# Binding the helical face of Cmr5

The site on Cmr5, a protein of bacterial type III-B CRISPR systems, posed a problem of mixed chemistry. Its helices exposed aliphatic and aromatic side chains among lysines and an arginine, so a binder had to cover greasy surface without stranding charges away from water. All effects on binding were inferred from computed structures of the complex and computed ratings of their interfaces, not from measurements.

Target sequence: MRGANIHLKNSLDKISEKTNPDYRNSIKESISAVECVAKKISDNKNDSLGGALDKIKGKTKIHPALERGFKQIYGYTSDSDGIRHALEAETNCDFEDAKFMLVSCSAFINYLVSKANKANIILDK

Starting binder: MKDYKDMTDEEILEDFREFKKDSAEDFDERVSDHDMDDGLKEELKEEMNDLLDEMEDSLKKELQ

Predicted starting complex, target first:
């Protein structure tokens, strides 16, 4: 959780810079925060979000409608590394892009942590 | 703890509304603790609440 909190703080730093906000790096930090949480839940650095959801589903149930909703909002049916790569190729990330990613990634993190806790998955020692 | 397969549609919605309330409160605290323009703080908080409301609406449709 400490890594995800650092990334979210960095995302807020980047989106809120008064003179020259860095929307591209705000988005990258938001995505990195989700990946930190997913890696800890799945205990697998190579299959983060899918592995995290599978592990939670093995110990407590996630309603399929909620799972589909989160996956669609985050767009995770594609590889999150692919999303990061596409954003890195963009020359114009704007405030609306950074805002959407910050709030959607924050909501994903809260959902993942809540469900991992209910499933008694240890996130930090 | 009750499995989702054993929950009624109303119980599933109430569980989500608790998540919604907790998520909004956590995000409000994170944003409020950050040193940024008050107008920006309000916009971020509003976007989170709008997202959470859209997620609830999507869940309601899936439970139909």
């Amino acid at each position: 959780m400490r890594g995800a909190n650092i990334h979210l703080k960095n995302s807020l730093d980047k989106i809120s810079e008064k003179t020259n906000p860095d929307y591209r790096n705000s988005i990258k930090e938001s995505i990195s925060a989700v990946e930190c949480v997913a890696k800890k839940i799945s205990d697998n650095k190579n299959d983060s979000l899918g592995g995290a959801l599978d592990k939670i589903k093995g110990k407590t149930k996630i309603h399929p409608a909620l799972e589909r909703g989160f996956k669609q909002i985050y767009g995770y049916t594609s590889d999150s590394d692919g999303i990061r790569h596409a954003l890195e190729a963009e020359t114009n990330c704007d405030f609306e892009d950074a805002k959407f990613m910050l709030v959607s990634c924050s909501a994903f993190i809260n959902y993942l942590v809540s469900k991992a806790n209910k499933a008694n998955i240890i996130l930090d020692k | 703890m009750k499995d989702y397969k054993d929950m009624t549609d109303e119980e599933i919605l109430e569980d989500f509304r608790e998540f919604k309330k907790d998520s909004a409160e956590d995000f409000d605290e994170r944003v409020s603790d950050h040193d940024m323009d008050d107008g920006l703080k309000e916009e971020l908080k509003e976007e989170m609440n709008d997202l959470l409301d859209e997620m609830e609406d999507s869940l309601k449709k899936e439970l139909q």

The binder had 64 residues and two helices. Each mutant was compared with the parent sequence, meaning the best design up to that point. Edited residues were always the binder's, and the partners they touched were the target's.

## The Lys99 patch and the Tyr111 patch

In F19V/E43D/E47Q, the original Phe19 had rested on target Asn110 and Tyr111, while Glu43 and Glu47 had formed salt bridges with target Lys99. Predicted affinity was lower. Val19 reached only Tyr111, and Asp43 kept its salt bridge while neutral Gln47 could not. Lost ring surface and lost charge may both have mattered.

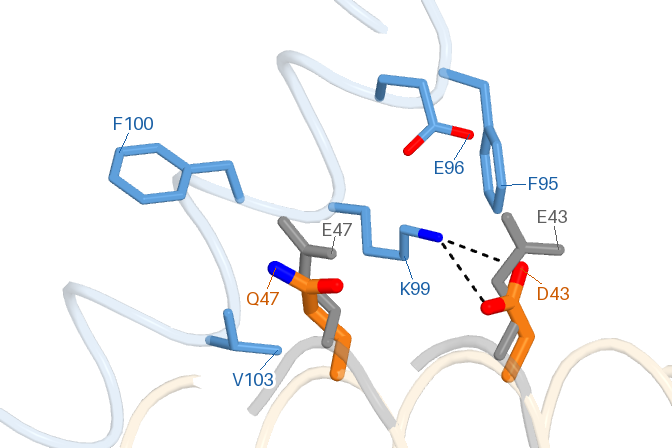
E47Q and E43D near target Lys99 and Val103, with old side chains gray, new ones orange and target residues blue. Here and below, any dashes link polar atoms that lie close in one sampled model; the text counts only contacts that most of the models share.

E43D/E47Q/L52Q changed the same two partners of Lys99, along with Leu52, which had grazed target Ala107. Computed binding went down sharply, and no reliable pose emerged. A polar amide in place of leucine may have disturbed packing, compounding the missing charge.

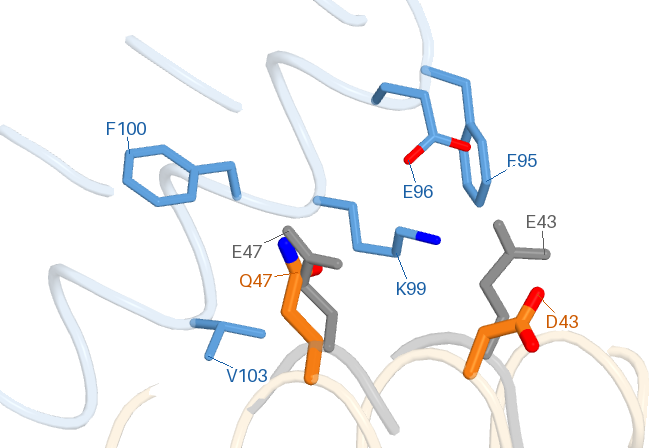
E47Q and E43D beside target Phe95, Glu96 and Lys99.

F19Y/R30M altered the ring lying on Asn110 and Tyr111, and replaced Arg30, which had hydrogen-bonded to target Asn5 and lain against Leu8 and Leu12. This mutant outperformed the start in silico and became the parent sequence. Tyr19 kept the ring contacts and added a hydrogen bond to the backbone of target Ala107. Met30 gave up Asn5 but covered both leucines without bringing a charge. Either edit could have supplied the gain.

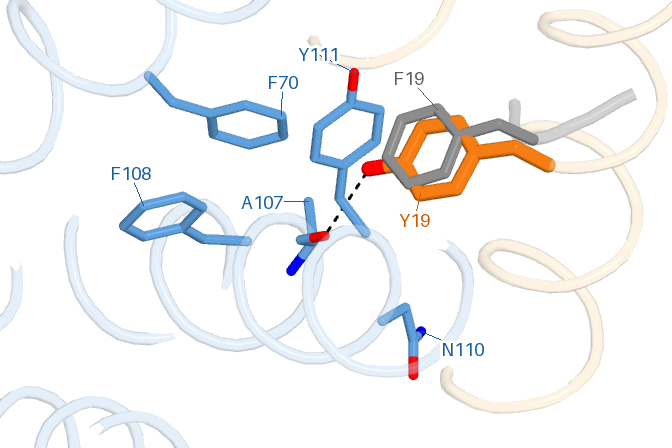
F19Y among target Ala107, Asn110 and Tyr111.

## The rim around Arg68

Y19E/E62N replaced that tyrosine and Glu62, which had touched target His63 and Ala65 and paired with Arg68. It was expected to be a much weaker binder. Glu19 traded the ring's contacts for target Ser114 and Lys118, and Asn62 hydrogen-bonded to the Ala65 backbone but had no salt bridge. The new polar contacts apparently could not repay those losses.

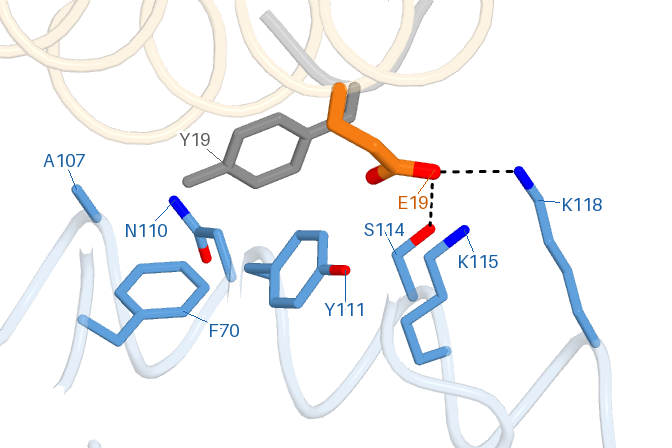
Y19E with target Tyr111, Ser114 and Lys118.

M30Y/E62H changed the methionine on target Leu8 and Leu12 together with the acid facing Arg68. Predicted affinity was far lower, and the binder could not be placed with confidence. Crowding at the leucines and loss of the ion pair were both plausible causes.

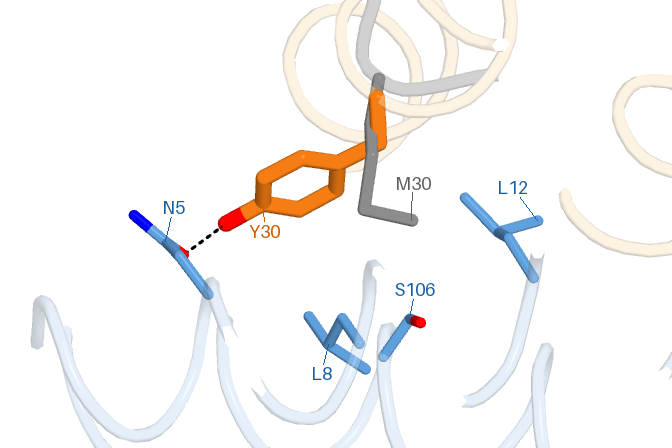
M30Y near target Asn5, Leu8 and Leu12.

## The hydrophobic center around Val103

In E47D/L51F/E54G, Glu47 had contacted target Lys99 and Val103, Leu51 had sat on Val103 and Ser104, and Glu54 had lacked a steady partner. The combination was predicted to be harmless but no better, and was not kept. Asp47 retained the salt bridge, though close to negatively charged target Glu96, and Phe51 additionally reached Phe70, Phe100 and Ala107. Any benefit from that surface may have been offset by repulsion or by glycine loosening the helix.

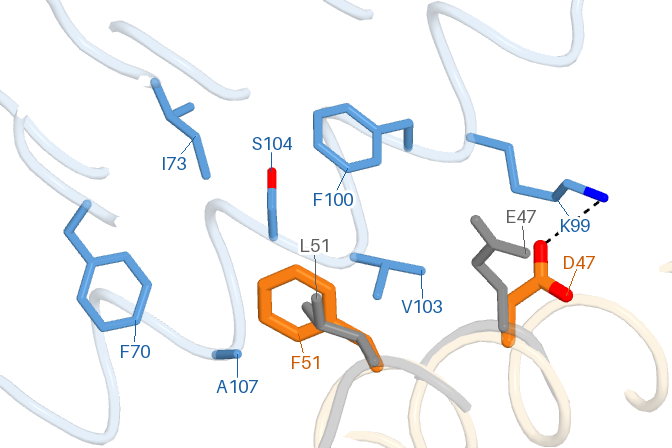
L51F and E47D with target Phe70, Lys99, Phe100 and Val103.

M36N/E43D/M48L edited Met36, on target Leu12 and Ser16; Glu43, on Phe95 and Lys99; and Met48, which had spanned Val103, Ser106 and Ala107. Computed binding went down. Asn36 made no lasting contact, Asp43 held only Lys99, and Leu48 only Val103, suggesting that the shorter side chains lacked reach.

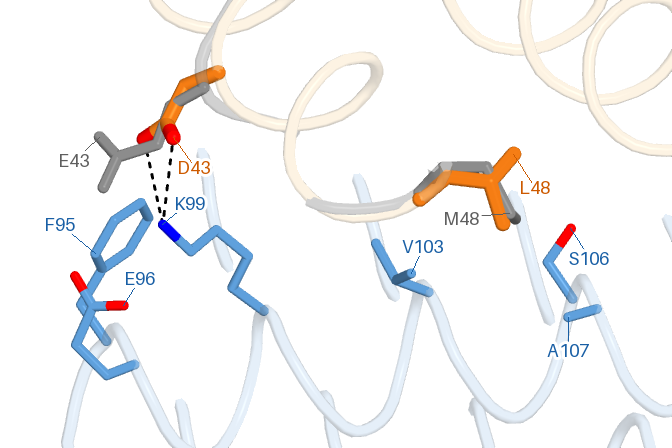
E43D and M48L facing target Lys99, Val103, Ser106 and Ala107.

F27L/L51M changed two residues on target Val103: Phe27, which had also touched Ser106, and Leu51, which had also touched Ser104. The mutant underperformed in silico. Met51 preserved its predecessor's contacts, whereas Leu27 only brushed Val103, making the missing ring the likelier cause.

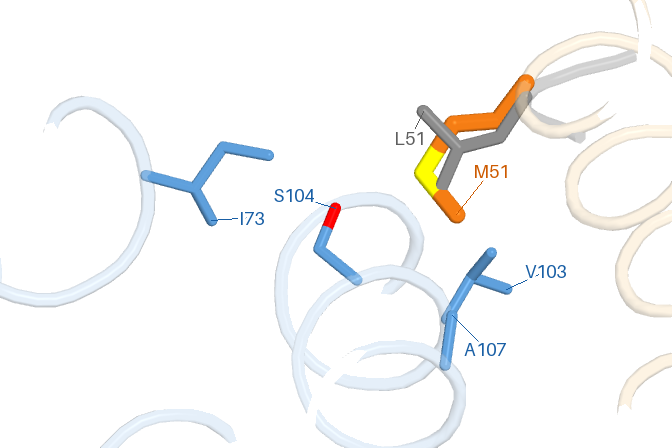
L51M against target Val103, Ser104 and Ala107.

I12L/Y19F/M36I replaced Ile12, which had skimmed target His63; Tyr19, bonded to Ala107; and Met36, on target Leu12 and Ser16. Predicted affinity fell. The binder's new Leu12 found no stable partner, Phe19 packed without the hydrogen bond, and Ile36 retained only Ser16. This fitted a useful role for the tyrosine hydroxyl without isolating it.

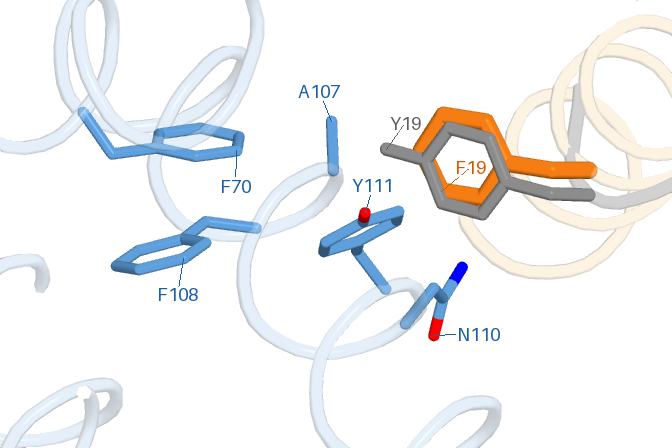
Y19F beside target Ala107, Asn110 and Tyr111.

In L44F/L63P, Leu44 had lain on target Lys99 and Leu102, and Leu63 had just reached target His63. Computed binding was essentially unchanged, so the parent sequence stayed. Phe44 additionally met target Leu12, Ile15 and Phe95, while Pro63 had no steady contact. There seemed to be room for a ring, but no clear reward.

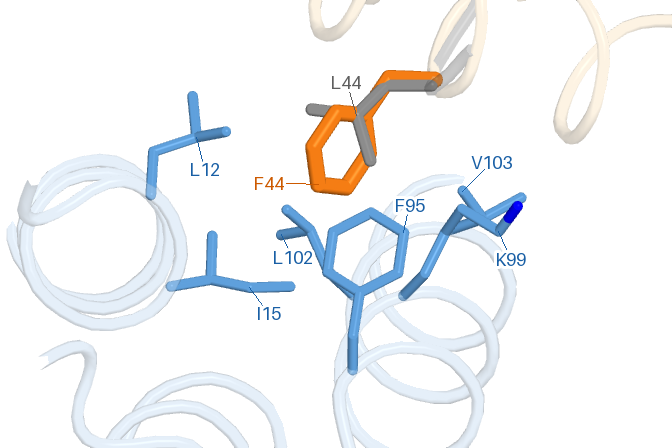
L44F among target Leu12, Ile15, Phe95 and Leu102.

L44N/M48A changed that same leucine and the methionine spanning target Val103, Ser106 and Ala107. The pair was predicted to be very harmful, leaving no trustworthy pose. A polar amide and a lone methyl group probably left too little hydrophobic surface at the center.

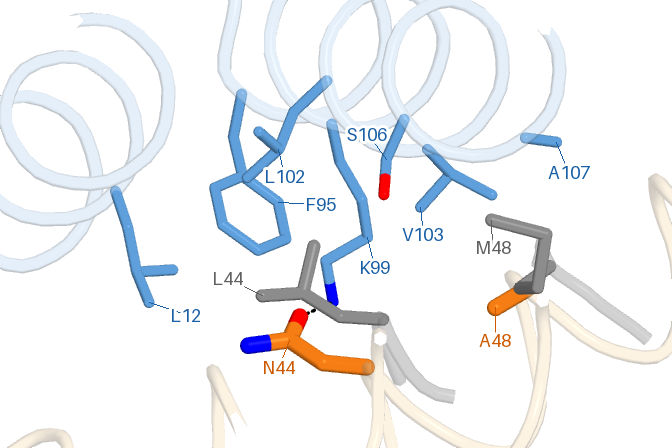
L44N and M48A opposite target Leu102, Val103 and Ala107.

## The flanks and the surface between them

M1S/E62A edited both ends of the binder, where Met1 had touched target Thr60 and Lys118, and Glu62 had paired with Arg68. Computed binding dropped steeply, with no dependable placement. Earlier mutants lacking Glu62 had fared similarly, which cast suspicion on the lost salt bridge.

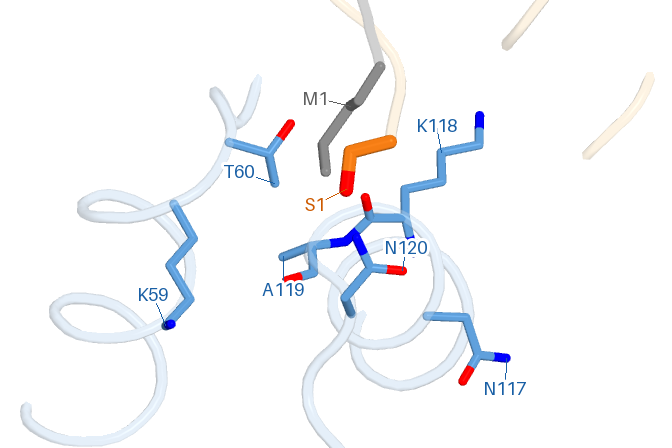
M1S, laid onto the parent sequence's pose, near target Thr60 and Lys118.

L44F/M48L returned to the leucine on target Lys99 and Leu102 and the methionine on Val103, Ser106 and Ala107. A weaker binder was predicted. Phe44 again made its broader contacts, but Leu48 missed Ser106. Because L44F had been tolerated alongside L63P, the branched Leu48 was the more probable liability.

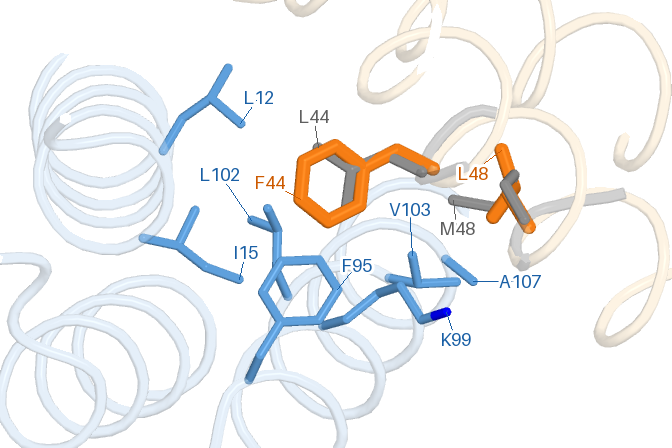
L44F and M48L with target Phe95, Leu102, Val103 and Ala107.

Y19L/H34N/L44A replaced Tyr19, on target Ala107, Asn110 and Tyr111; His34, which had touched Lys9 and Leu12 and hydrogen-bonded to Asp13; and Leu44, on Lys99 and Leu102. It underperformed badly in silico. The pose was too uncertain to assign blame, though shrinking three separate contact residues could have loosened the whole interface.

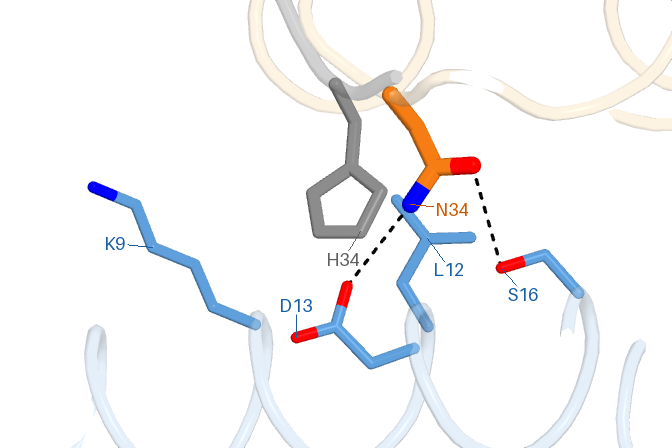
H34N near target Lys9, Leu12 and Asp13.

## The lysines bordering the site

Y19K/L59I exchanged the tyrosine at Ala107, Asn110 and Tyr111 and the leucine resting on target His63. Predicted affinity was much lower. Lys19 lay along Tyr111 and Ser114, near the like charge of target Lys118, while Ile59 shifted to Leu66. Repulsion probably added to the cost of losing the ring and its hydrogen bond.

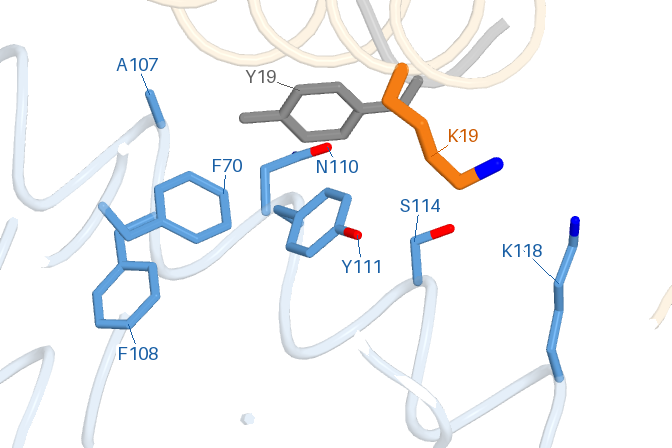
Y19K beside target Tyr111, Ser114 and Lys118.

In E43R/E47W/E62K, Glu43 and Glu47 had paired with target Lys99, and Glu62 with Arg68. Computed binding fell heavily, and no convincing complex was modelled. Removing these acids and setting positive side chains opposite positive partners was the likely reason.

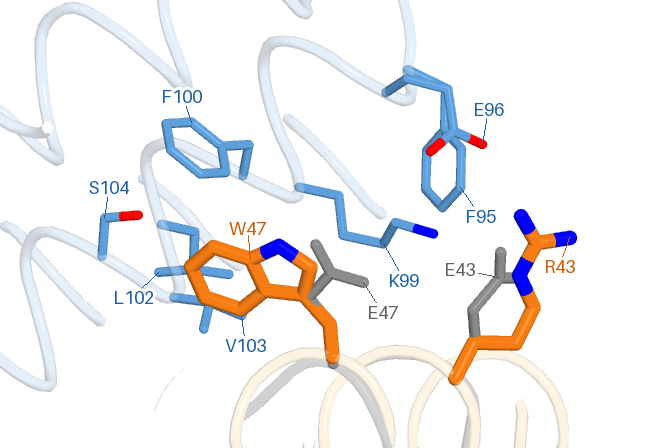
E47W and E43R, laid onto the parent sequence's pose, near target Glu96, Lys99 and Val103.

M1S/E47D/S58M changed Met1, on target Thr60 and Lys118; Glu47, on Lys99 and Val103; and Ser58, which had no regular partner. It was expected to be a stronger binder, and all three edits entered the parent sequence. Ser1 made no steady contact, Asp47 kept the salt bridge and packing, and Met58 lightly touched target Ala65 and Gly69. These contacts did not explain the gain. Tolerance of M1S here did further implicate E62A in the earlier loss.

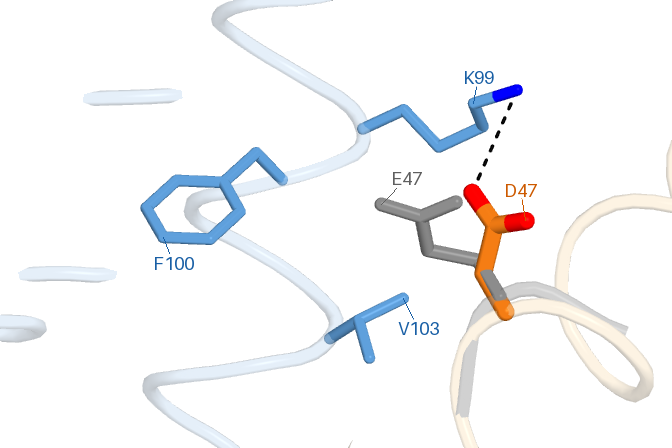
E47D with target Lys99, Phe100 and Val103.

D15M/Y19N/E43I replaced Asp15, paired with target Lys115 and Lys118; Tyr19, bonded to Ala107; and Glu43, paired with Lys99. The set was predicted to be strongly harmful. Met15 and Asn19 merely grazed the target, and Ile43 settled on Phe95. That nonpolar contact apparently could not replace the ring and the salt bridges.

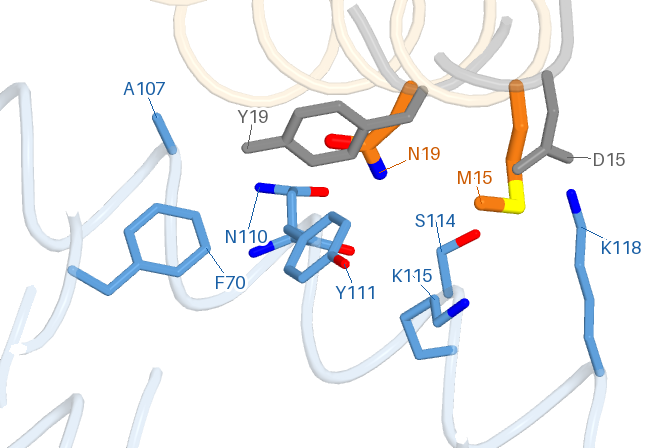
Y19N and D15M near target Tyr111, Lys115 and Lys118.

## The interface as a whole

The best design carried M1S/F19Y/R30M/E47D/S58M. Its predicted affinity was higher than the start's, and its interface was modelled with confidence.

Final sequence: SKDYKDMTDEEILEDFREYKKDSAEDFDEMVSDHDMDDGLKEELKEDMNDLLDEMEDMLKKELQ

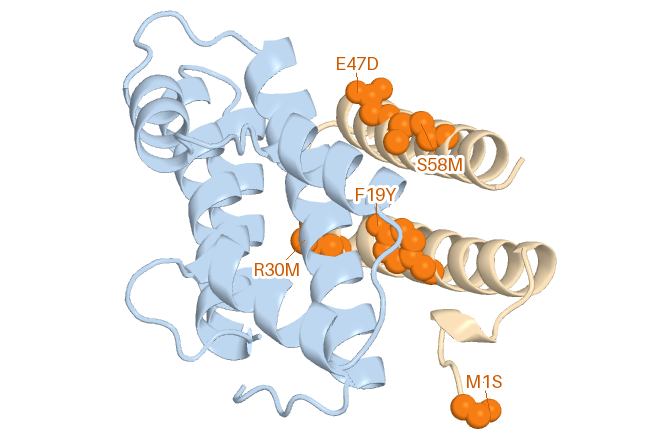
The final complex, with the target pale blue, the binder pale orange and side chains differing from the start as orange spheres.

Because edits always came in groups, preferences at single positions remained inferences. The predictions favored tyrosine at binder position 19, with its ring on target Asn110 and Tyr111 and its hydroxyl at the Ala107 backbone. Across the center they favored an aromatic ring at 27, methionine at 48 and sizeable hydrophobic residues at 44 and 51, where phenylalanine brought no evident advantage over leucine. Methionines at 30 and 36 suited the surface around target Leu12.

At the edges, the predictions favored acids facing the target's positive charges: Glu62 at Arg68, Glu43 and either acid at 47 near Lys99, and, on thinner evidence, Asp15 at Lys115 and Lys118. They disfavored nonaromatic residues at 19, small or polar replacements in the center, and neutralizing or reversing those acids.